# Reshaping a nanobody interface on a Halanaerobium nuclease

The surface this nanobody covers spans a loop, one face of a helix and neighboring strands, mixing hydrophobic side chains with charged ones. It belongs to a PD-(D/E)XK nuclease superfamily protein from Halanaerobium, and the sequence shown may be a single domain. All structures and binding effects here are computed, not measured.

Target: MTEAEMVKICYDKFKVNNNYKNIIREVPFLSRSIDMVLVTHKNEIVSIEFKLKNWKQAIKQALDHKNGADRAYICMPEPPTGFNKLFIEELKERGIGLIEFNPADDAINFIIEAEKNDNRWFPNINSLKDIVNRIANKKIFAI

Starting nanobody: DVQLQASGGGSVQAGGSLRLSCVASQNISGFVSVGWYRQVPGSQRERVALIFSGKTFYAGSVEGRFTISRDNAKNSIYLQMNNLKPEDSAVYYCRANYDGLYWGQGTQVTVSS

In silico complex, binder last:
């Protein structure tokens, strides 16, 4: 399974369950691209970084997302050895959530809830909100 | 190394109930996750129920019928299985994630129609 395949499956499942006002892929932010942004019915901006294995890099990227997103998640499959204790400790310490993707049945589980990020810097909040709002107002139909 | 001992399997008619128990050799409060898996001969083990970070998760086929719980004081994990169906017949295994994955011995559950 490739990372792109996992992103596609997750996108389709998020779209079907009608829990979100918008689901946007490849959202530009701070000279990078956020893999996926969910906009909740309460207008919370939720970022998701997808990784197959490299949880240290995933944490770095999710921390960058926290500069603008209300909540930041990492989506990963469980490794053959189980999730690393240090990874789980880092997620909890930093308030980053974890979505488990199960490749056997394509199930998606929010196994650690992200904390709401109250320490975002105002210019970064406006930048991400502006990008998301422009995309939502144009009704961009992502694949 | 973590050792897990599962028990409580048996034969029951459809609609009946069983309770599985799994006792760990050490304190389970520090575990990343604990769960129950099942396997039918010729198939892969499938996850039935999981406790991760205080939350519970269930396979769709058992949701509403099965309940996973734990008692940290007794180093025990339980699976309450209600309204059992023939398709629930399998060998059931408890699993713990601590500094790796550890499996208990299987306990057979047989549900007759």
């Amino acid at each position: 399974m490739t990372e792109a395949e996992m992103v596609k499956i997750c996108y389709d499942k998020f779209k079907v369950n009608n829990n979100y006002k918008n689901i946007i892929r490849e959202v530009p932010f701070l000279s990078r691209s956020i893999d996926m942004v969910l906009v909740t019915h309460k207008n919370e901006i939720v970022s998701i970084e997808f990784k197959l294995k490299n949880w240290k890099q995933a944490i770095k990227q999710a921390l960058d997302h926290k500069n603008g997103a209300d909540r930041a998640y990492i989506c990963m499959p469980e490794p053959p050895t189980g999730f690393n204790k240090l990874f789980i400790e880092e997620l909890k310490e930093r308030g980053i959530g974890l979505i488990e993707f199960n490749p056997a049945d394509d199930a998606i589980n929010f196994i650690i809830e992200a904390e709401k990020n109250d320490n975002r810097w105002f210019p970064n909040i406006n930048s991400l909100k502006d990008i998301v709002n422009r995309i939502a107002n144009k009704k961009i139909f992502a694949i | 190394d973590v050792q897990l001992q599962a028990s409580g399997g048996g034969s029951v008619q459809a609609g009946g109930s069983l309770r599985l128990s799994c006792v760990a050799s050490q304190n389970i409060s520090g575990f990343v996750s604990v769960g129950w898996y099942r396997q039918v001969p010729g198939s892969q083990r499938e996850r039935v129920a999981l406790i991760f970070s205080g939350k519970t998760f269930y396979a769709g086929s058992v949701e509403g019928r099965f309940t996973i719980s734990r008692d940290n004081a007794k180093n025990s994990i339980y699976l309450q299985m209600n309204n059992l169906k023939p398709e629930d017949s399998a060998v059931y295994y408890c699993r713990a994630n601590y500094d790796g994955l550890y499996w208990g011995q299987g306990t057979q559950v047989t549900v007759s129609s």

Residues are numbered sequentially along each chain, without an antibody numbering scheme. Replacements are always in the nanobody, and each mutant is built from and compared with the baseline, the best design so far.

## CDR2 and CDR3 across the strands and helix

The starting point for Phe57→Ile/Tyr98→Val is two aromatic contacts: Phe57 in CDR2 against target Asn109 and Ile111, and Tyr98 in CDR3 against target Lys85. The mutant ranks better and becomes the baseline. Ile57 keeps only Asn109, and Val98 just grazes Lys85. Nanobody Lys55 trades a backbone hydrogen bond with target Phe110 for packing on Ile111, while nanobody Asn97 leaves target Gly82. These mostly reduced contacts do not explain the gain.

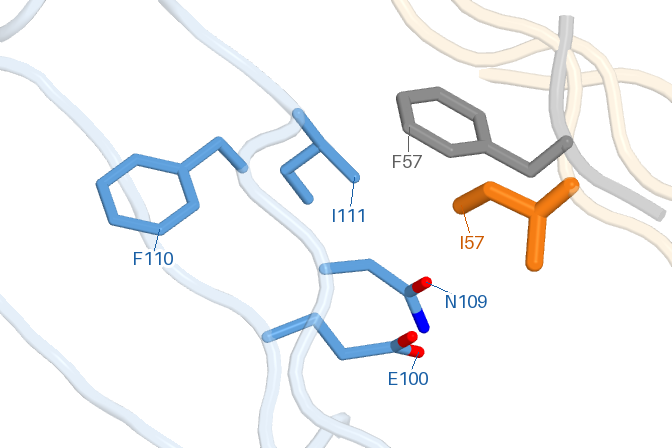
Phe57→Ile near target Asn109 and Ile111, with the old side chain gray, the new one orange and target residues blue. Only one of the repeated predictions is pictured each time, with dashes for its possible hydrogen bonds; the text goes by what most predictions agree on, which may be fewer bonds.

Ser53→Leu replaces a CDR2 residue that hydrogen-bonds to target Lys92. This is expected to enhance affinity and is carried forward. Leu53 packs against target Ile88, Ile111 and Ile112, while nanobody Phe52 gives up Ile112. Covering three hydrophobic side chains probably repays the loss of a hydrogen bond that water could also supply.

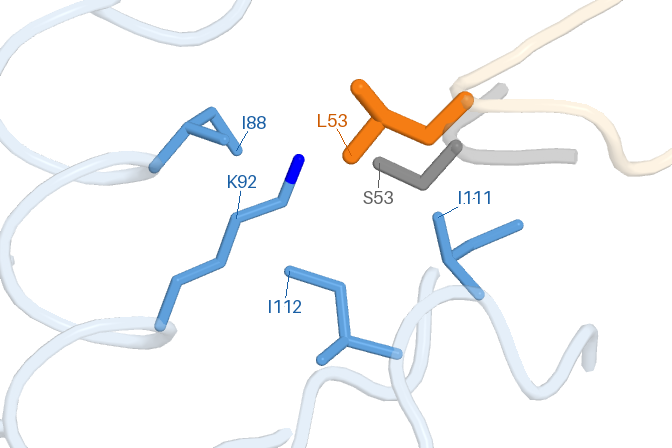
Ser53→Leu among target Ile88, Lys92, Ile111 and Ile112.

Leu53→Gln/Val98→Ile/Leu101→Glu alters that isoleucine contact, the light touch on target Lys85, and CDR3's packing on target Thr81 and Gly82. The calculation strongly disfavors it. No reliable pose emerges, so the cause is uncertain, though making two packing leucines polar is a plausible one.

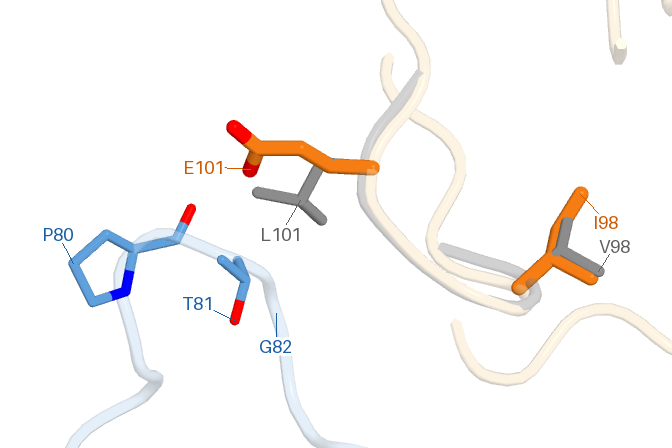
Leu101→Glu and Val98→Ile, overlaid on the baseline pose, with target Pro80, Thr81 and Gly82.

In Leu53→Ile/Asn97→Ser, the leucine on the target's isoleucine patch changes along with an asparagine that hydrogen-bonds to the backbone of target Phe83. The pair ranks worse. Ile53 retains all three partners and nanobody Phe52 gains target Glu100, but Ser97 only brushes Gly82 and Phe83. The missing hydrogen bond is the likelier cost, although isoleucine's different branching could contribute.

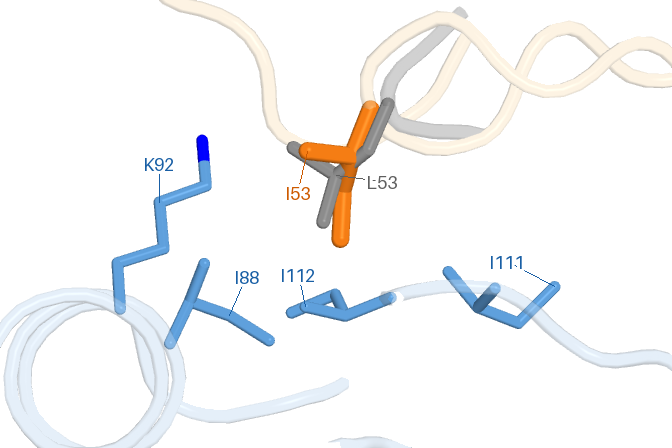
Leu53→Ile beside target Ile88, Lys92, Ile111 and Ile112.

## The target loop and the helix beside it

Arg95→Leu/Asn97→His/Leu101→Val changes three CDR3 contacts with the target loop: a salt bridge to Glu78, the hydrogen bond to Phe83, and packing on Thr81 and Gly82. It is predicted to be highly deleterious, and the nanobody cannot be placed with confidence. Leucine cannot form the salt bridge, but any of the three replacements may be responsible.

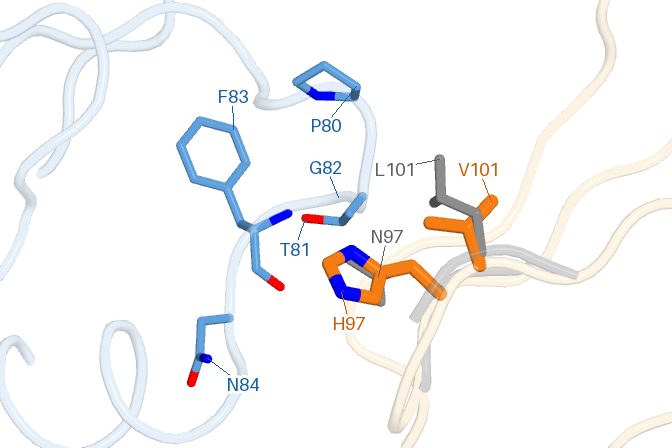
Leu101→Val and Asn97→His, overlaid on the baseline pose, along target Pro80 to Asn84.

Val32→Ile enlarges a CDR1 residue that, in the baseline, rests on target Lys85. The replacement is predicted to be neutral and is not retained. Ile32 also reaches target Ile88, so an added contact need not bring a computed gain.

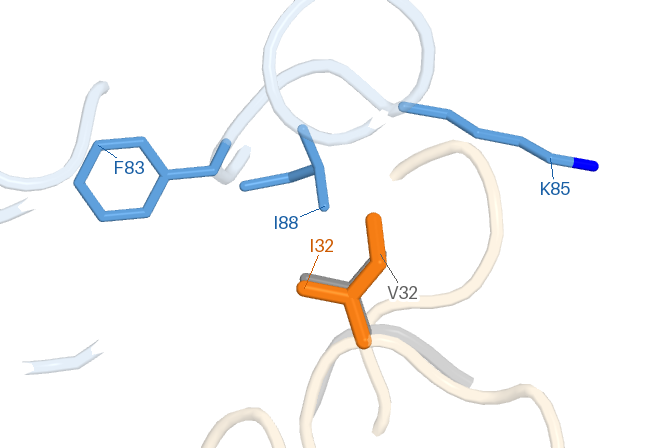
Val32→Ile near target Phe83, Lys85 and Ile88.

Leu53→Met/Asn97→Gly/Leu101→Tyr revisits the residues on the target's isoleucine patch, Phe83 backbone and Thr81–Gly82 stretch. This mutant ranks far worse, with no dependable binding geometry. Glycine removes the hydrogen-bonding amide and may loosen CDR3, though its effect is not isolated.

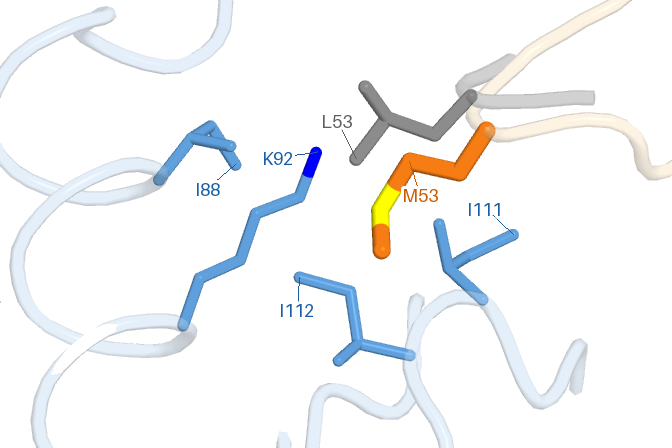
Leu53→Met, overlaid on the baseline pose, with target Ile88, Lys92, Ile111 and Ile112.

## The hydrophobic center and its rim

Gly30→Trp/Lys55→Leu involves a CDR1 glycine skimming target Lys85 and a lysine lying against target Ile111. It is expected to reduce affinity sharply, and the pose is unresolved. Tryptophan may be too bulky here, or the lost positive charge near target Glu113 may matter.

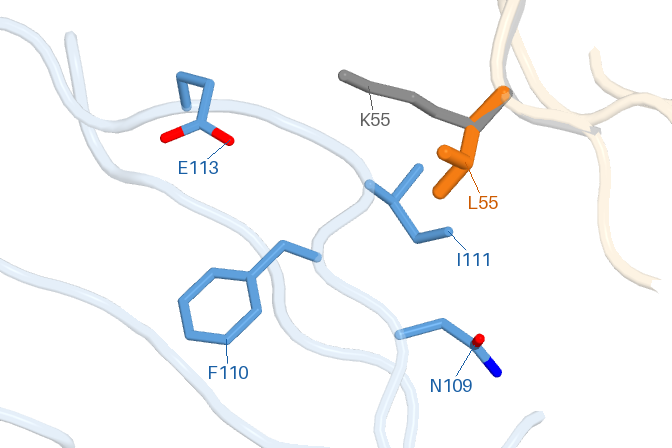
Lys55→Leu, overlaid on the baseline pose, near target Asn109, Phe110, Ile111 and Glu113.

Nanobody Phe52 sits on target Phe83 and Ile111, and Leu101 on Thr81 and Gly82. Replacing them in Phe52→Ile/Leu101→Arg is heavily disfavored by the calculation. Without a trustworthy pose, both poor fit of the branched isoleucine and a badly accommodated arginine remain possible.

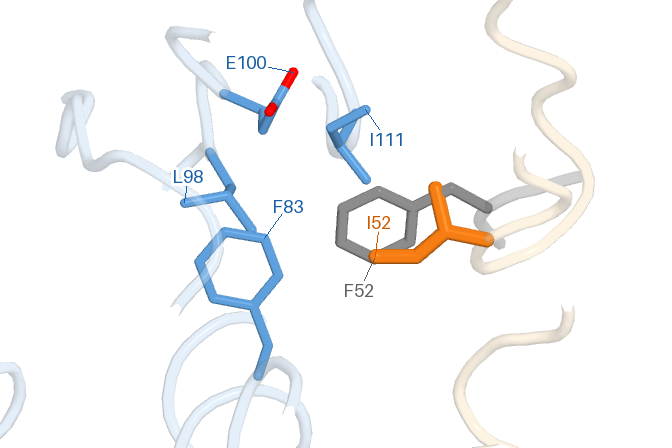
Phe52→Ile with target Phe83, Leu98, Glu100 and Ile111.

Gly30→Ala/Phe52→Tyr/Ile57→Glu changes the residues touching target Lys85, the Phe83–Ile111 pair and Asn109, respectively. The result ranks much worse and yields no convincing complex. A hydroxyl in a hydrophobic contact could be costly, as could a new negative charge near target Glu100.

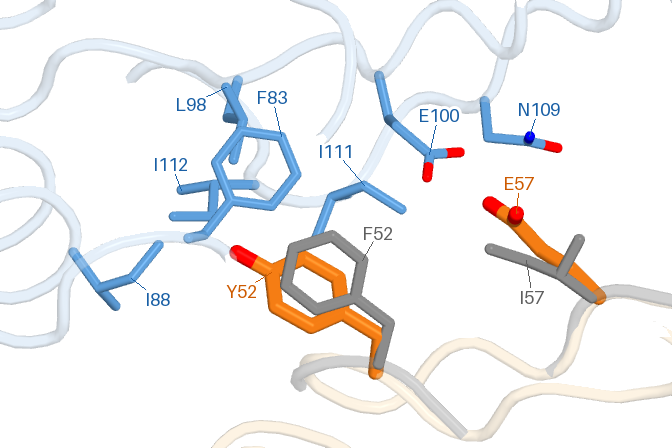
Phe52→Tyr and Ile57→Glu, overlaid on the baseline pose, with target residues including Phe83, Glu100, Asn109 and Ile111.

With Leu53→Tyr/Arg95→Lys/Leu101→Lys, the target contacts at stake are the isoleucine patch, the Glu78 salt bridge and the Thr81–Gly82 packing. The combination is predicted to be severely deleterious, leaving the docking uncertain. Lys95 preserves charge but has less reach than arginine, and losing both leucines may weaken the packing.

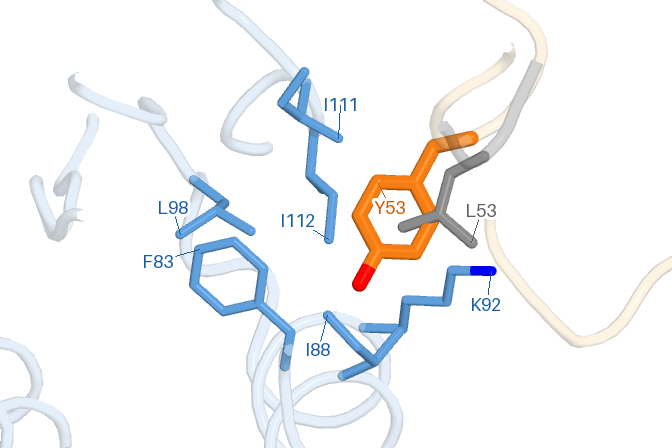
Leu53→Tyr, overlaid on the baseline pose, near target Phe83, Ile88, Lys92, Ile111 and Ile112.

Phe52→Met/Leu53→Lys changes adjacent residues that together cover target Phe83, Ile88, Ile111 and Ile112. It is expected to reduce affinity. Met52 keeps Phe83 and Ile111 and adds Ile88, and nanobody Ile57 gains Ile111. Lys53 keeps Ile88 and Ile112 but loses Ile111. Its charge, on a hydrophobic patch near target Lys92, is the more likely liability.

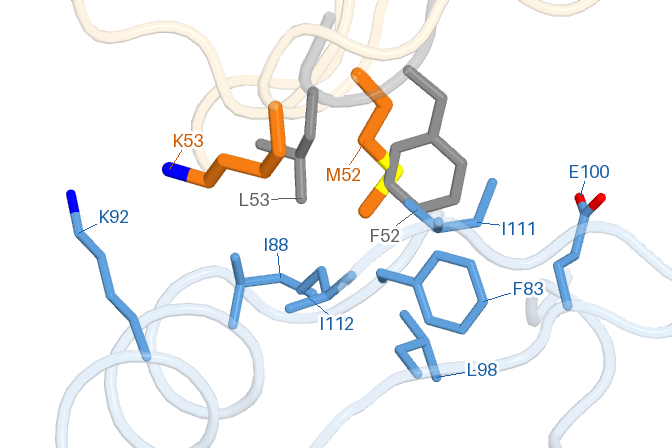
Phe52→Met and Leu53→Lys with target Phe83, Ile88, Lys92, Ile111 and Ile112.

Gly30→Tyr/Phe52→Asn/Arg95→Ser replaces the residues that brush target Lys85, pack on Phe83 and Ile111, and pair with Glu78. The calculation disfavors this by a wide margin and finds no credible pose. Losing hydrophobic packing and a salt bridge together could account for that, as could crowding at position 30.

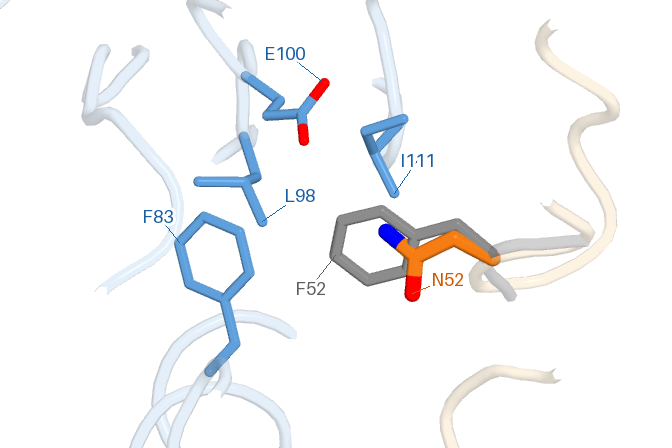
Phe52→Asn, overlaid on the baseline pose, near target Phe83, Leu98, Glu100 and Ile111.

In Val32→Ile/Phe52→Met/Gly54→Asp, the valine starts on target Lys85, the phenylalanine on Phe83 and Ile111, and the glycine without a stable partner. The mutant is favored by the calculation and becomes the baseline. Ile32 adds target Ile88, Met52 keeps both partners, and Asp54 just touches Ile111. The nanobody's framework Arg47 gains a salt bridge to target Glu78, which may reflect a slightly adjusted fit. Ile32 alone was predicted to be neutral, so Met52, Asp54 or the combination probably matters, but no single replacement can take the credit.

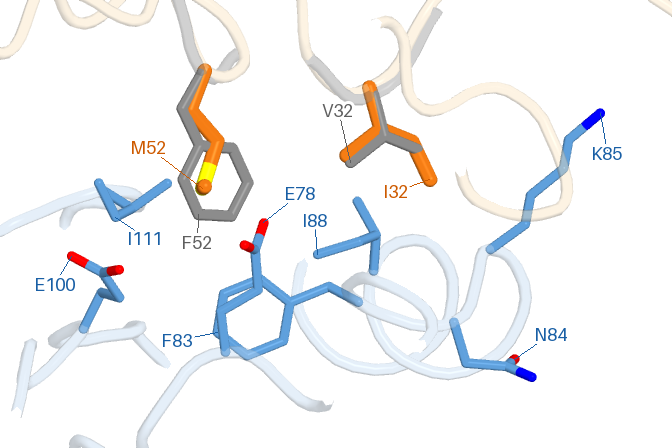
Phe52→Met and Val32→Ile with target Glu78, Phe83, Lys85, Ile88 and Ile111.

## The strand and loop edges

Ile57→Gly removes the side chain resting on target Asn109. This ranks worse. Gly57 has no steady contact, suggesting that this modest packing is useful, although added backbone flexibility could also cost something.

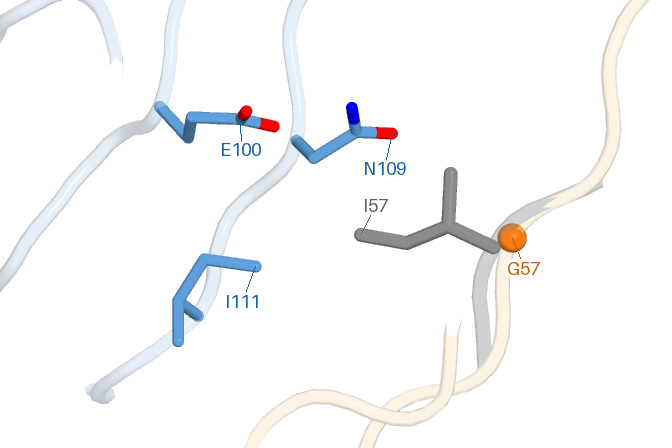
Ile57→Gly near target Glu100, Asn109 and Ile111.

Ile57→Thr/Leu101→Tyr changes the residues on target Asn109 and on Thr81 and Gly82. The pair is predicted to be deleterious. Thr57 keeps Asn109, while Tyr101 keeps both partners, adds target Pro80 and hydrogen-bonds to the Pro79 backbone. Nanobody Ile32, Met52 and Asn97 also gain target Phe83, Glu78 and Gly82, respectively. The richer contacts leave the loss unexplained.

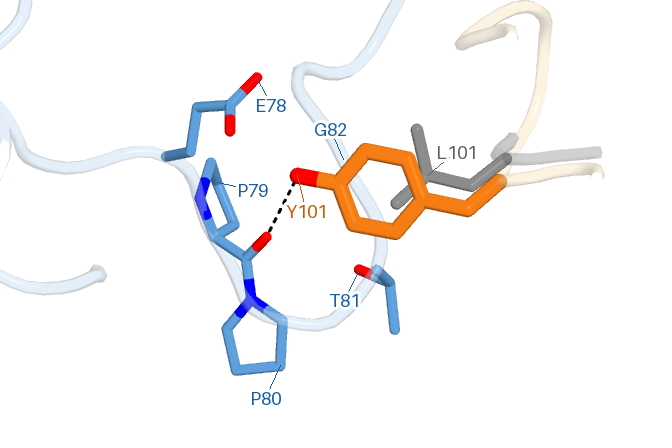
Leu101→Tyr along target Glu78 to Gly82.

Lys55→Pro/Ile57→Tyr/Leu101→Ile replaces a lysine that packs on target Ile111 and now forms a salt bridge with Glu113, plus the residues on Asn109 and on Thr81 and Gly82. A large drop in affinity is predicted, with no well-defined pose. Proline removes the charge and may distort CDR2, though the other replacements could share responsibility.

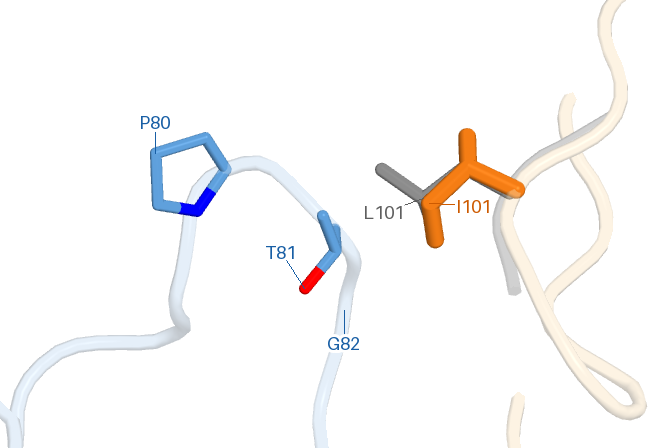
Leu101→Ile, overlaid on the baseline pose, beside target Pro80, Thr81 and Gly82.

## What this surface asks of a binder

The best design carries Val32→Ile/Phe52→Met/Ser53→Leu/Gly54→Asp/Phe57→Ile/Tyr98→Val. It ranks far better than the starting nanobody, and its interface is modelled with confidence.

Final nanobody: DVQLQASGGGSVQAGGSLRLSCVASQNISGFISVGWYRQVPGSQRERVALIMLDKTIYAGSVEGRFTISRDNAKNSIYLQMNNLKPEDSAVYYCRANVDGLYWGQGTQVTVSS

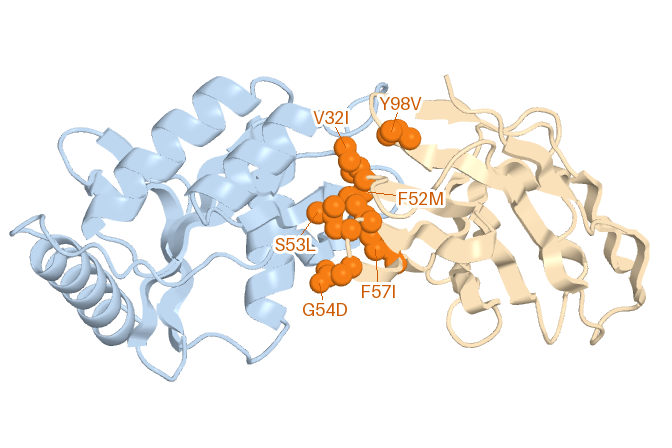
The whole final complex, with the target pale blue, the nanobody pale orange and side chains that differ from the start as orange spheres.

The predictions favor a hydrophobic center. Leucine at nanobody position 53, covering target Ile88, Ile111 and Ile112, is the clearest individual gain. Beside it, methionine or phenylalanine at 52 covers target Phe83 and Ile111. Isoleucine at 57 suits target Asn109, and valine or isoleucine at 32 suits Lys85.

Around this center, the favored design keeps positive side chains facing target glutamates: Arg47 with Glu78 and Glu100, Arg95 with Glu78, and Lys55 with Glu113. CDR3 holds the target loop through Asn97's hydrogen bond to the Phe83 backbone and Leu101's packing on Thr81 and Gly82.

The calculations argue against polar or charged residues at 52 and 53, and against removing the side chain at 57. Every mutant that replaced Gly30, Lys55, Arg95, Asn97 or Leu101 also ranked lower. Each carried other replacements, so these residues are prudent to keep, though none is shown to be essential.